# Exploring an antibody interface on a THUMP domain-containing protein

The surface this antibody covers is a patchwork of helices, strands and loops, including the target's N-terminal tail. It is rich in lysine and arginine, with acidic and hydrophobic side chains scattered among them. The target is a THUMP domain-containing protein from Pyrodictiaceae, and the binder is an antibody Fv.

Target sequence: MQRLCKQLFNLIVVFEPRWGARSRVERFLSSLTRYSIFGSSQHVLFLRLYEDPFKFVEKNCEKFVNEPFLLRIIPVDIVCQPKTSMFAREACRILSEKVLEGDKIAIRVEGSIVDVDVKKKLHKLDVVNAIVASCEKKYSVDLTNPTIIVLVKSVSVYGGSQKYVAISVVRPNQIYSRNSSRLTCLSP

Starting design: VH: EVQLVQSGAEVKKPGESLRISCKGSGYTFTDDDIEWVRQMPGKGLEWMGDIIPVVSFITYSPSFQGHVTISADKSISTAYLQWSSLKASDTAMYYCARQGDDLYEVADYWGQGTLVTVSS VL: DIVMTQTPLSLPVTPGEPASISCKSSQSSLYSNYRRRRLTWYLQKPGQSPQLLIYWGSNRFSGVPDRFSGSGSGTDFTLKISRVEAEDVGVYYCQNTLNIPHTFGQGTKLEIK

Computed backbone of the complex, before any changes:
């Protein structure tokens, strides 16, 4: 049976939809770290960083503002096929490995997930409930001020021909977003 | 039972090409990644790179990038390690290993090794 | 690249006595995500391929005797053998897979006195 979750890429990079932005962002990233390009879509790169992507974001957060074409950097723990039972189980396993006493969690879903078994678009709450049901341990929840976030992101690679679910269990200082309405490693 | 069976020992001269193989059986080949490890005579283990057969994505150790080619033919459950021009310094034992589905970059089963000897 | 330093490089042991092998990485998990989890121990017996002993820092692989244990966190990891047996002879390697390239320690040759 084909394995449904793998470490295909460990970083998602979102850049400005402008001419030359990809090349400029690639040069900027190459000045900071080593990586292979797993794939891309219109304004997104999917990278395999050769170092810990979570530490990479934390270490370089203040430098990211100096590249205005760079919009978002998301470290990724694992990449799954869009099979809810599987990626929900993996999300819980990773959370259990990272959570500390006193942590308050939030689960956030980005994008639309079409489950391979149900063959229908899932409601975000169904994804959240599936993850909660897969976790044997109960965790403290804080949707407004979480200390740790389970981010479930639907992604398309190769111009939409391949769809995945990226799972990231992140602390606020481990994700970069230029958009101030999102969590970012620059926030106090 | 999971097995990785490698091609036989090779004796080559500098400048010759070579492809050695690693055939997986007892599991679904595309489920797990294959890595290659070099052991020079009397030395320790060196990670060379890996391949994700289902998507044909290859990552090389920087030390081996451009010096070897990793590939796979999933129709026959076989991974390959290849040189276009061997050097005497390529004399070593070469292992393939499977990164298990549940073990995250952990080599749970290893091939028996292929000894490559390069001398004039 | 992460450098993995093993000590000792040679470990003569009397059968029945304990053994301990240290593995230190040049980079630590500075942030809780990957403290000791990407650390693996292998044994290469004389004339054989490496075999998996301990994965994720402390988990014994199927069939590995419980006299083997792994521990540690951050940069410092230890493999312990509570009572060495003759079949334990070989070279022990730690490996870090947090970064690419994945790197092995230099090896610790365990031998019977």
């Amino acid at each position: 049976m084909q394995r449904l979750c793998k470490q295909l890429f460990n970083l998602i990079v979102v850049f400005e939809p402008r001419w030359g932005a990809r090349s400029r962002v690639e040069r900027f990233l190459s000045s900071l770290t080593r990586y292979s390009i797993f794939g891309s879509s219109q304004h997104v790169l999917f990278l395999r960083l050769y170092e810990d992507p979570f530490k990479f974001v934390e270490k370089n957060c203040e430098k990211f503002v100096n590249e205005p074409f760079l919009l978002r950097i998301i470290p990724v723990d694992i990449v799954c096929q869009p099979k809810t039972s599987m990626f929900a189980r993996e999300a819980c396993r990773i959370l259990s490995e990272k959570v500390l006493e006193g942590d308050k969690i939030a689960i956030r879903v980005e994008g639309s997930i079409v489950d391979v078994d149900v063959k229908k678009k899932l409601h975000k709450l169904d994804v959240v409930n599936a993850i909660v049901a897969s976790c044997e341990k109960k965790y403290s929840v804080d949707l407004t001020n979480p200390t740790i976030i389970v981010l479930v992101k639907s992604v398309s690679v190769y111009g939409g021909s391949q769809k995945y679910v990226a799972i990231s269990v992140v602390r606020p200082n481990q994700i970069y977003s230029r958009n101030s309405s999102r969590l970012t490693c620059l926030s106090p | 039972e999971v097995q990785l069976v490698q091609s036989g020992a090779e004796v080559k001269k500098p400048g010759e090409s070579l492809r050695i193989s690693c055939k997986g059986s007892g599991y679904t080949f595309t489920d797990d990644d294959i890595e290659w490890v070099r052991q020079m005579p009397g030395k320790g283990l060196e990670w060379m790179g890996d391949i994700i057969p289902v998507v044909s994505f290859i990552t090389y150790s920087p030390s081996f990038q451009g010096h070897v080619t990793i590939s796979a033919d999933k129709s026959i459950s076989t991974a390959y390690l290849q040189w276009s021009s061997l050097k005497a310094s390529d004399t070593a034992m070469y292992y393939c290993a499977r990164q298990g589905d549940d073990l995250y970059e952990v080599a749970d089963y290893w091939g028996q090794g292929t000894l490559v000897t390069v001398s004039s | 690249d992460i450098v993995m330093t093993q000590t000792p490089l040679s470990l003569p042991v009397t059968p029945g006595e304990p053994a301990s092998i240290s593995c230190k990485s040049s980079q630590s998990s500075l942030y809780s995500n990957y403290r000791r989890r990407r650390l693996t121990w292998y044994l290469q017996k004389p004339g054989q391929s490496p075999q998996l002993l301990i994965y994720w820092g402390s988990n014994r692989f199927s069939g590995v005797p419980d006299r083997f244990s792994g521990s540690g966190s951050g940069t410092d990891f230890t493999l312990k053998i509570s009572r060495v047996e003759a079949e334990d002879v070989g070279v022990y390697y730690c490996q870090n897979t947090l970064n690419i390239p994945h790197t092995f320690g230099q090896g610790t040759k365990l031998e019977i006195k």

All structures and binding effects here are computed, not measured, and may be mistaken. Binder residues carry H: for the heavy chain or L: for the light chain, and target residues have no prefix. Numbering is sequential along each chain.

Each mutant is built on the running best and compared with it, beginning with the starting design.

## L:H102Y

L:His102, in CDR-L3, has no stable contact with the target. Should we expect tyrosine here to leave binding intact, or change it?

The prediction is a large change for the worse. The mutant cannot be placed on the target with confidence, so there are no contacts to explain the loss. Perhaps the larger ring disturbs the antibody's own packing.

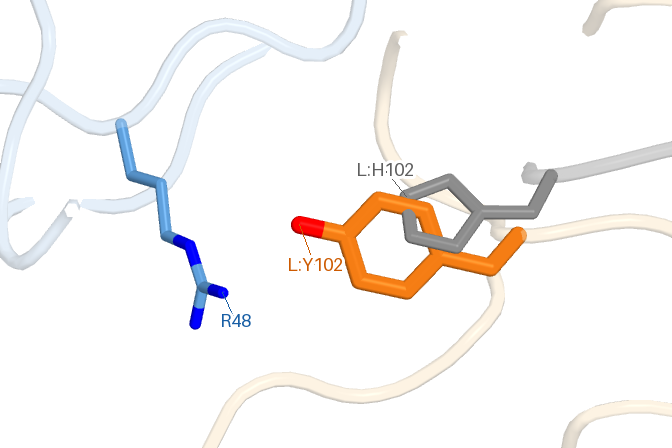
L:H102Y near target Arg48, with the old side chain in gray, the new one in orange and the target in blue. The close-ups each come from a single predicted structure, whose polar contacts are dashed; the text follows the consensus of the predictions, so the two can differ.

## L:R38Y

L:Arg38, in CDR-L1, only grazes Gln7. Suppose a colleague thinks a tyrosine mutant binds more poorly than the running best: do the predictions agree?

They do. Tyrosine finds no lasting contact, although nearby L:Tyr34 now rests against Lys98. The arginine may help through its charge or by shaping the loop, but the contacts leave this open.

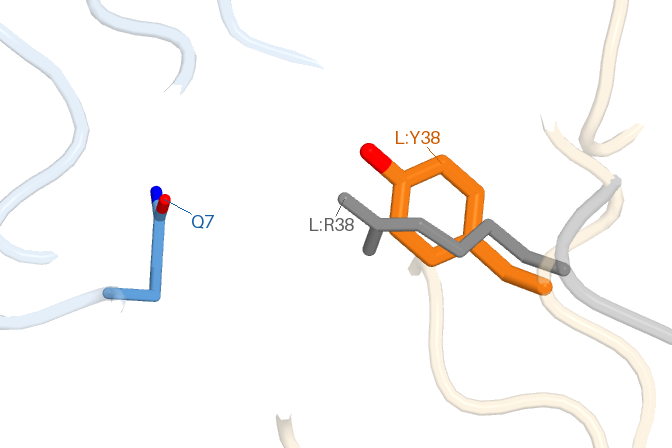
L:R38Y beside target Gln7.

## L:N99G

L:Asn99, in CDR-L3, lies against Glu51. How does substituting glycine alter the interaction?

The modelled interaction is diminished. Glycine merely brushes Tyr50, and H:Asp101 stops packing against Arg3. Removing the side chain gives up the Glu51 contact and may also loosen the backbone next to L:Ile100, which hydrogen-bonds to Tyr50.

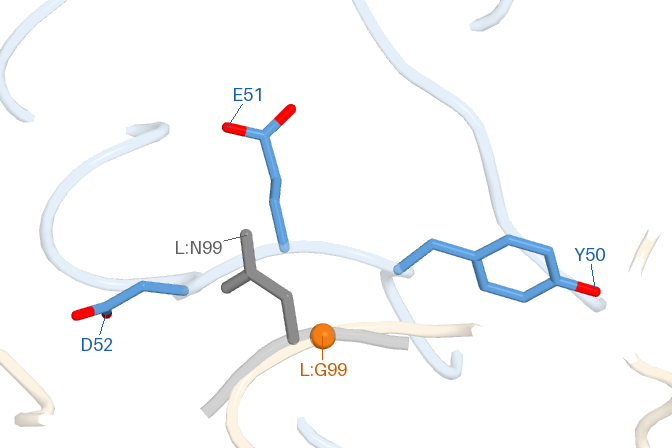
L:N99G with target Tyr50, Glu51 and Asp52.

## H:D31Y

H:Asp31, in CDR-H1, sits against Gln2 and Arg3 and hydrogen-bonds to their backbone, while its own backbone bonds to Lys6. Will tyrosine preserve binding or shift it?

Predicted binding stays about the same. Tyrosine keeps the packing and the Lys6 bond, but trades the other hydrogen bonds for one to the Met1 backbone. Elsewhere, H:Tyr104 gains a hydrogen bond to Glu90. The target's tail seems to accommodate the ring without rewarding it, and aspartate stays.

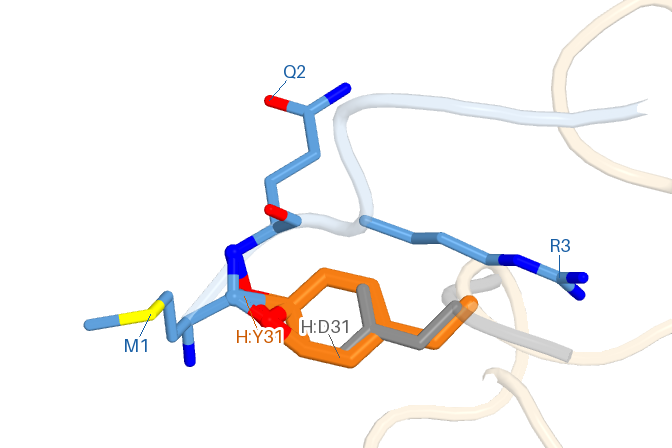
H:D31Y with target Met1, Gln2 and Arg3.

## H:D31N

Asparagine keeps the shape of that same aspartate, beside Gln2, Arg3 and Lys6, but removes its charge. Is our colleague right to suspect poorer binding?

No, computed binding is comparable. Asparagine retains the Gln2 packing and the backbone bond to Lys6, though neither it nor H:Asp101 now packs against Arg3. H:Tyr104 bonds to Glu90, and L:Tyr34 meets Lys98. All three residues tried here share the Lys6 bond, suggesting that backbone matters more than side chain. The running best is unchanged.

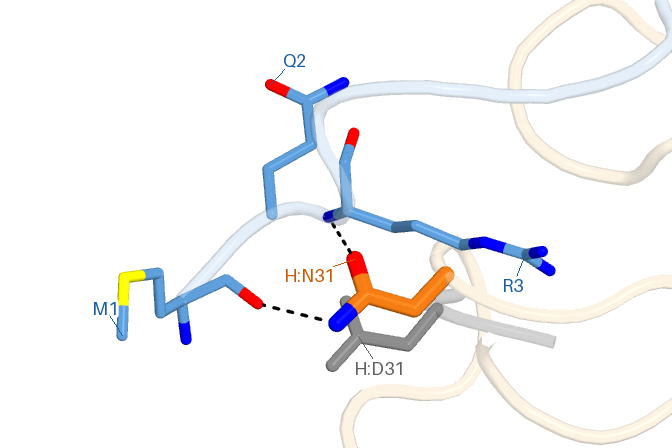
H:D31N with target Met1, Gln2 and Arg3.

## L:Y31N

The ring of L:Tyr31, in CDR-L1, leans on Lys55 and Glu58 in a target helix. What does asparagine do to the interaction?

It weakens the predicted interaction. Asparagine makes only glancing contact with Asp52, and a new hydrogen bond from H:Tyr104 to Glu90 does not compensate. The short side chain probably covers too little of this surface.

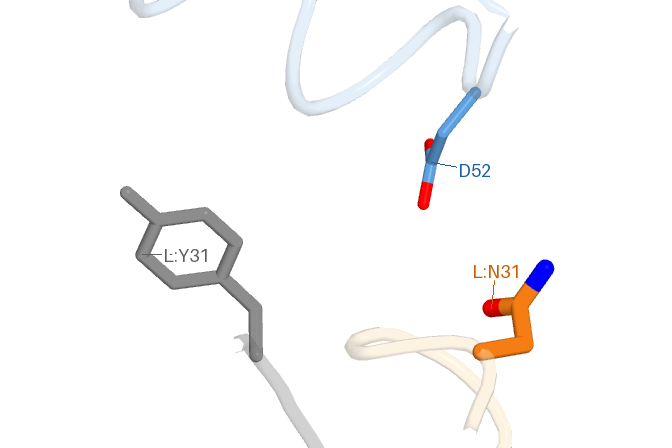
L:Y31N near target Asp52, with the old binder laid onto the new pose.

## L:N99Y

Back in CDR-L3, L:Asn99 rests on Glu51. Should we expect binding to hold steady or move with tyrosine in its place?

Computed binding moves for the worse. Tyrosine still packs against Glu51, and L:Tyr34 picks up Lys98, so the contacts offer no clear cause. Since glycine also fares worse, asparagine's intermediate size or backbone preferences may suit this loop.

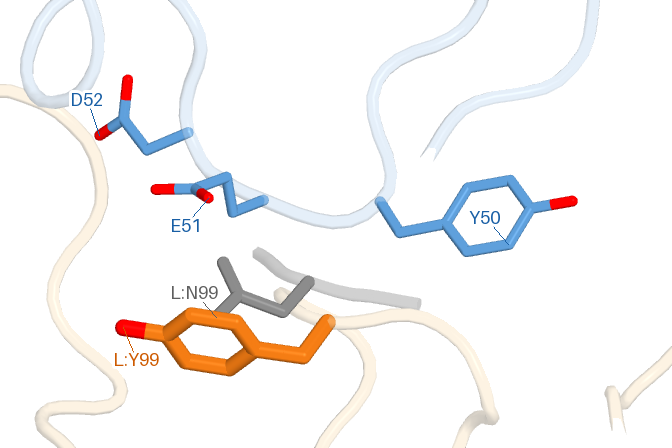
L:N99Y with target Tyr50, Glu51 and Asp52.

## L:S32E

L:Ser32, in CDR-L1, is just within reach of Lys98. Is it true, as our colleague supposes, that a glutamate mutant binds less well?

Yes, and the predicted loss is large. Glutamate finds no steady partner, while L:Tyr31 now meets Lys98 and L:Asn33 meets Glu97. A longer, charged side chain may force the loop to resettle, and acidic target residues in this region could repel it.

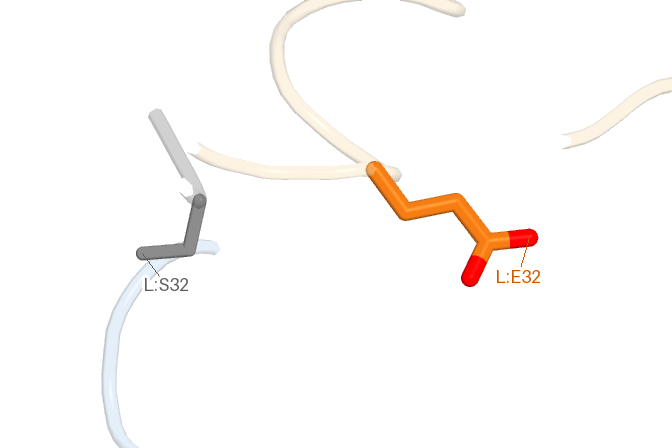
L:S32E, with the old binder laid onto the new pose and no target residue close enough to draw.

## L:P101D

L:Pro101, in CDR-L3, lightly touches Arg34. How does aspartate affect the interaction?

The modelled interaction is greatly diminished, and no reliable bound arrangement emerges. Proline restricts its own backbone, so a plausible reading is that it holds CDR-L3 in shape, a job that an acid near an arginine cannot replace.

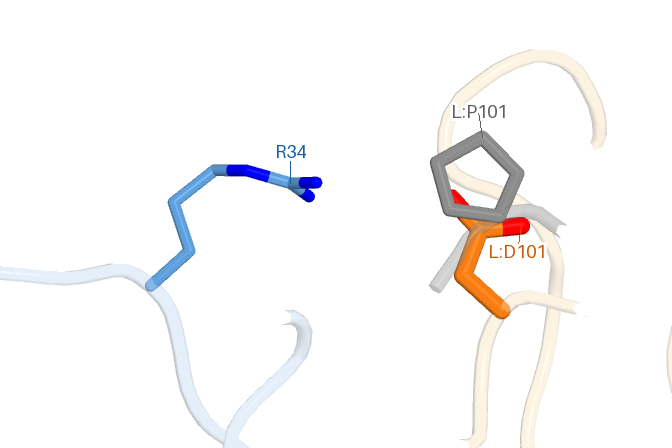
L:P101D beside target Arg34.

## H:D50Q

H:Asp50, in CDR-H2, forms a salt bridge with Arg48. Should glutamine leave binding intact, or change it?

It changes predicted binding for the better, and this mutant becomes the running best. Glutamine only skims Arg48, and H:Thr59 loses its hydrogen bond to that arginine, so the contacts do not explain the gain. One possibility is that stripping water from the aspartate costs more than its salt bridge repays, making a neutral amide easier to bury.

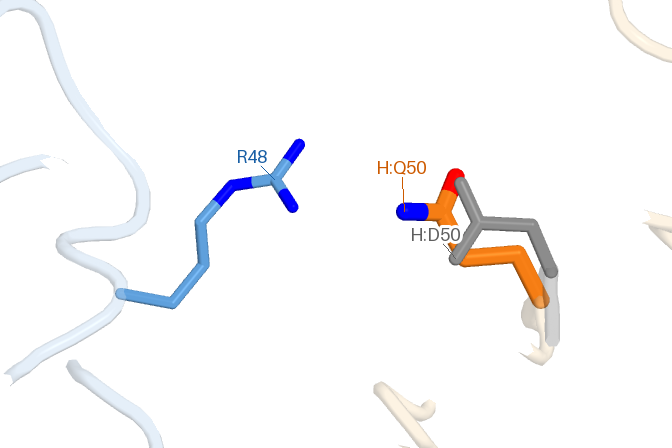
H:D50Q beside target Arg48.

## H:Y104F

With H:D50Q in place, H:Tyr104 of CDR-H3 lies against Gln7. Our colleague expects phenylalanine, which lacks the hydroxyl, to bind more poorly. Does it?

No, binding is predicted to be comparable. The ring now packs against Ile78 and Arg93, apparently exchanging one resting place for a similarly useful one. The hydroxyl seems dispensable, but the mutation is not carried forward.

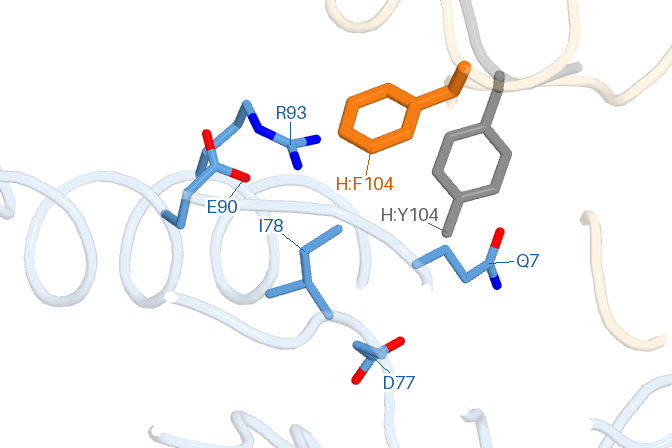
H:Y104F with target Gln7, Asp77, Ile78, Glu90 and Arg93.

## L:N33G

L:Asn33, in CDR-L1, packs against Lys98. How does the interaction respond to glycine?

The computed interaction is enhanced, and L:N33G joins H:D50Q in the running best. Glycine has only faint contact with Glu97 and Lys98, while H:Asp32 recovers the salt bridge to Arg3 seen in the starting design. Glycine's small size and backbone freedom may let the surrounding loop settle more comfortably.

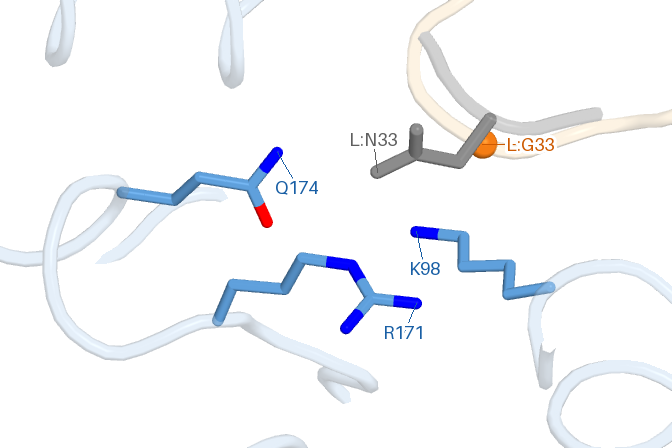
L:N33G with target Lys98, Arg171 and Gln174.

## L:Y31R

L:Tyr31 now lies across Asp52, Pro53 and Phe54. Would we expect arginine to maintain binding or alter it?

Predicted binding is essentially intact, and tyrosine stays in the running best. Arginine only brushes Gln7 and Asp52, while H:Val54 gains contact with Met1. Its length and its positive charge near Asp52 may compensate in a way asparagine cannot, though those two mutants are built on different designs.

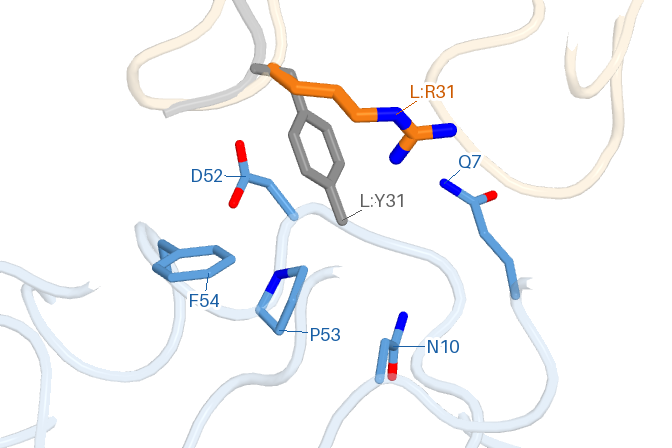
L:Y31R with target Gln7, Asn10, Asp52, Pro53 and Phe54.

## L:G33W

L:Gly33 sits at the edge of contact with Glu97 and Lys98. Is our colleague right that tryptophan here binds more poorly than the running best?

Yes, modelled binding is far worse, so glycine stays. Tryptophan packs against Phe54 and Lys98, and L:Tyr31 trades Pro53 for Lys55. The hydrogen bonds from the L:Ser32 backbone to Asp52 and from H:Asp31 to the Arg3 backbone disappear. The bulky ring probably makes its contacts by displacing its neighbours, which fits the preference for glycine over asparagine.

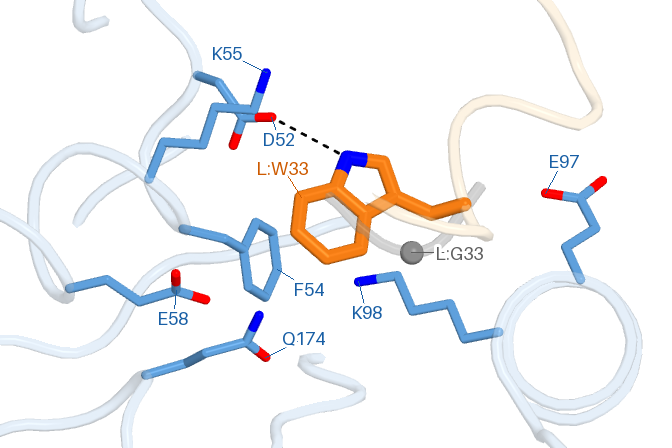
L:G33W with target residues including Asp52, Phe54, Lys55, Glu97 and Lys98.

## The final design: H:D50Q with L:N33G

The best design overall carries H:D50Q and L:N33G. It is predicted to bind far better than the starting design, and its interface is modelled with confidence.

Final sequence: VH: EVQLVQSGAEVKKPGESLRISCKGSGYTFTDDDIEWVRQMPGKGLEWMGQIIPVVSFITYSPSFQGHVTISADKSISTAYLQWSSLKASDTAMYYCARQGDDLYEVADYWGQGTLVTVSS VL: DIVMTQTPLSLPVTPGEPASISCKSSQSSLYSGYRRRRLTWYLQKPGQSPQLLIYWGSNRFSGVPDRFSGSGSGTDFTLKISRVEAEDVGVYYCQNTLNIPHTFGQGTKLEIK

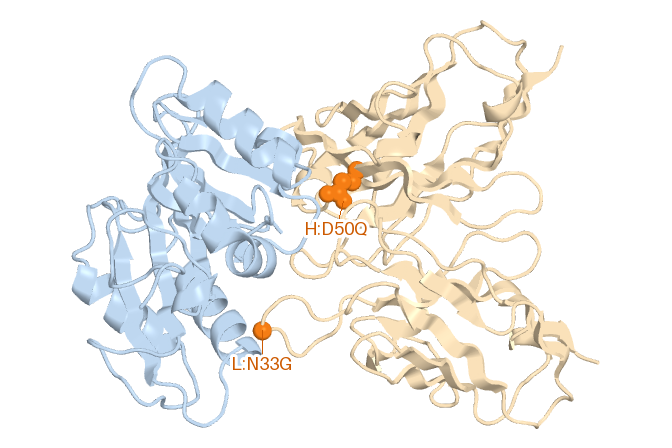
The whole final complex, with the target in pale blue, the binder in pale orange and the H:D50Q and L:N33G sites as orange spheres.

## What this target wants from a binder

The favored model meets the target's basic residues with acids. H:Asp32, H:Asp33 and H:Asp102 engage the Arg3 and Lys6 patch, H:Glu105 pairs with Arg48, and L:Asp1 pairs with Arg34. Hydrophobic side chains supply packing: H:Ile52 on Leu8, H:Val55 and H:Phe57 around Phe38, and H:Leu103 on Ile78. L:Ile100 bonds backbone to backbone with Tyr50, while L:Tyr34, L:Arg35 and L:Arg36 hold the region around Glu97. These positions are not mutated here, so their roles rest on modelled contacts alone.

Among the residues tried, the predictions favor neutral glutamine at H:50, glycine at L:33 and a large side chain, tyrosine or arginine, at L:31. They also favor keeping L:Ser32, which ends up hydrogen-bonded to Asp52, along with L:Arg38, L:Asn99, L:Pro101 and L:His102. H:31 is tolerant, and H:104 accepts either tyrosine or phenylalanine.

The predictions argue most strongly against bulk at L:33, acids at L:32 or L:101, and tyrosine at L:102. Each of those mutations replaces a residue with little or no target contact, so a lightly engaged position should not be assumed free to change.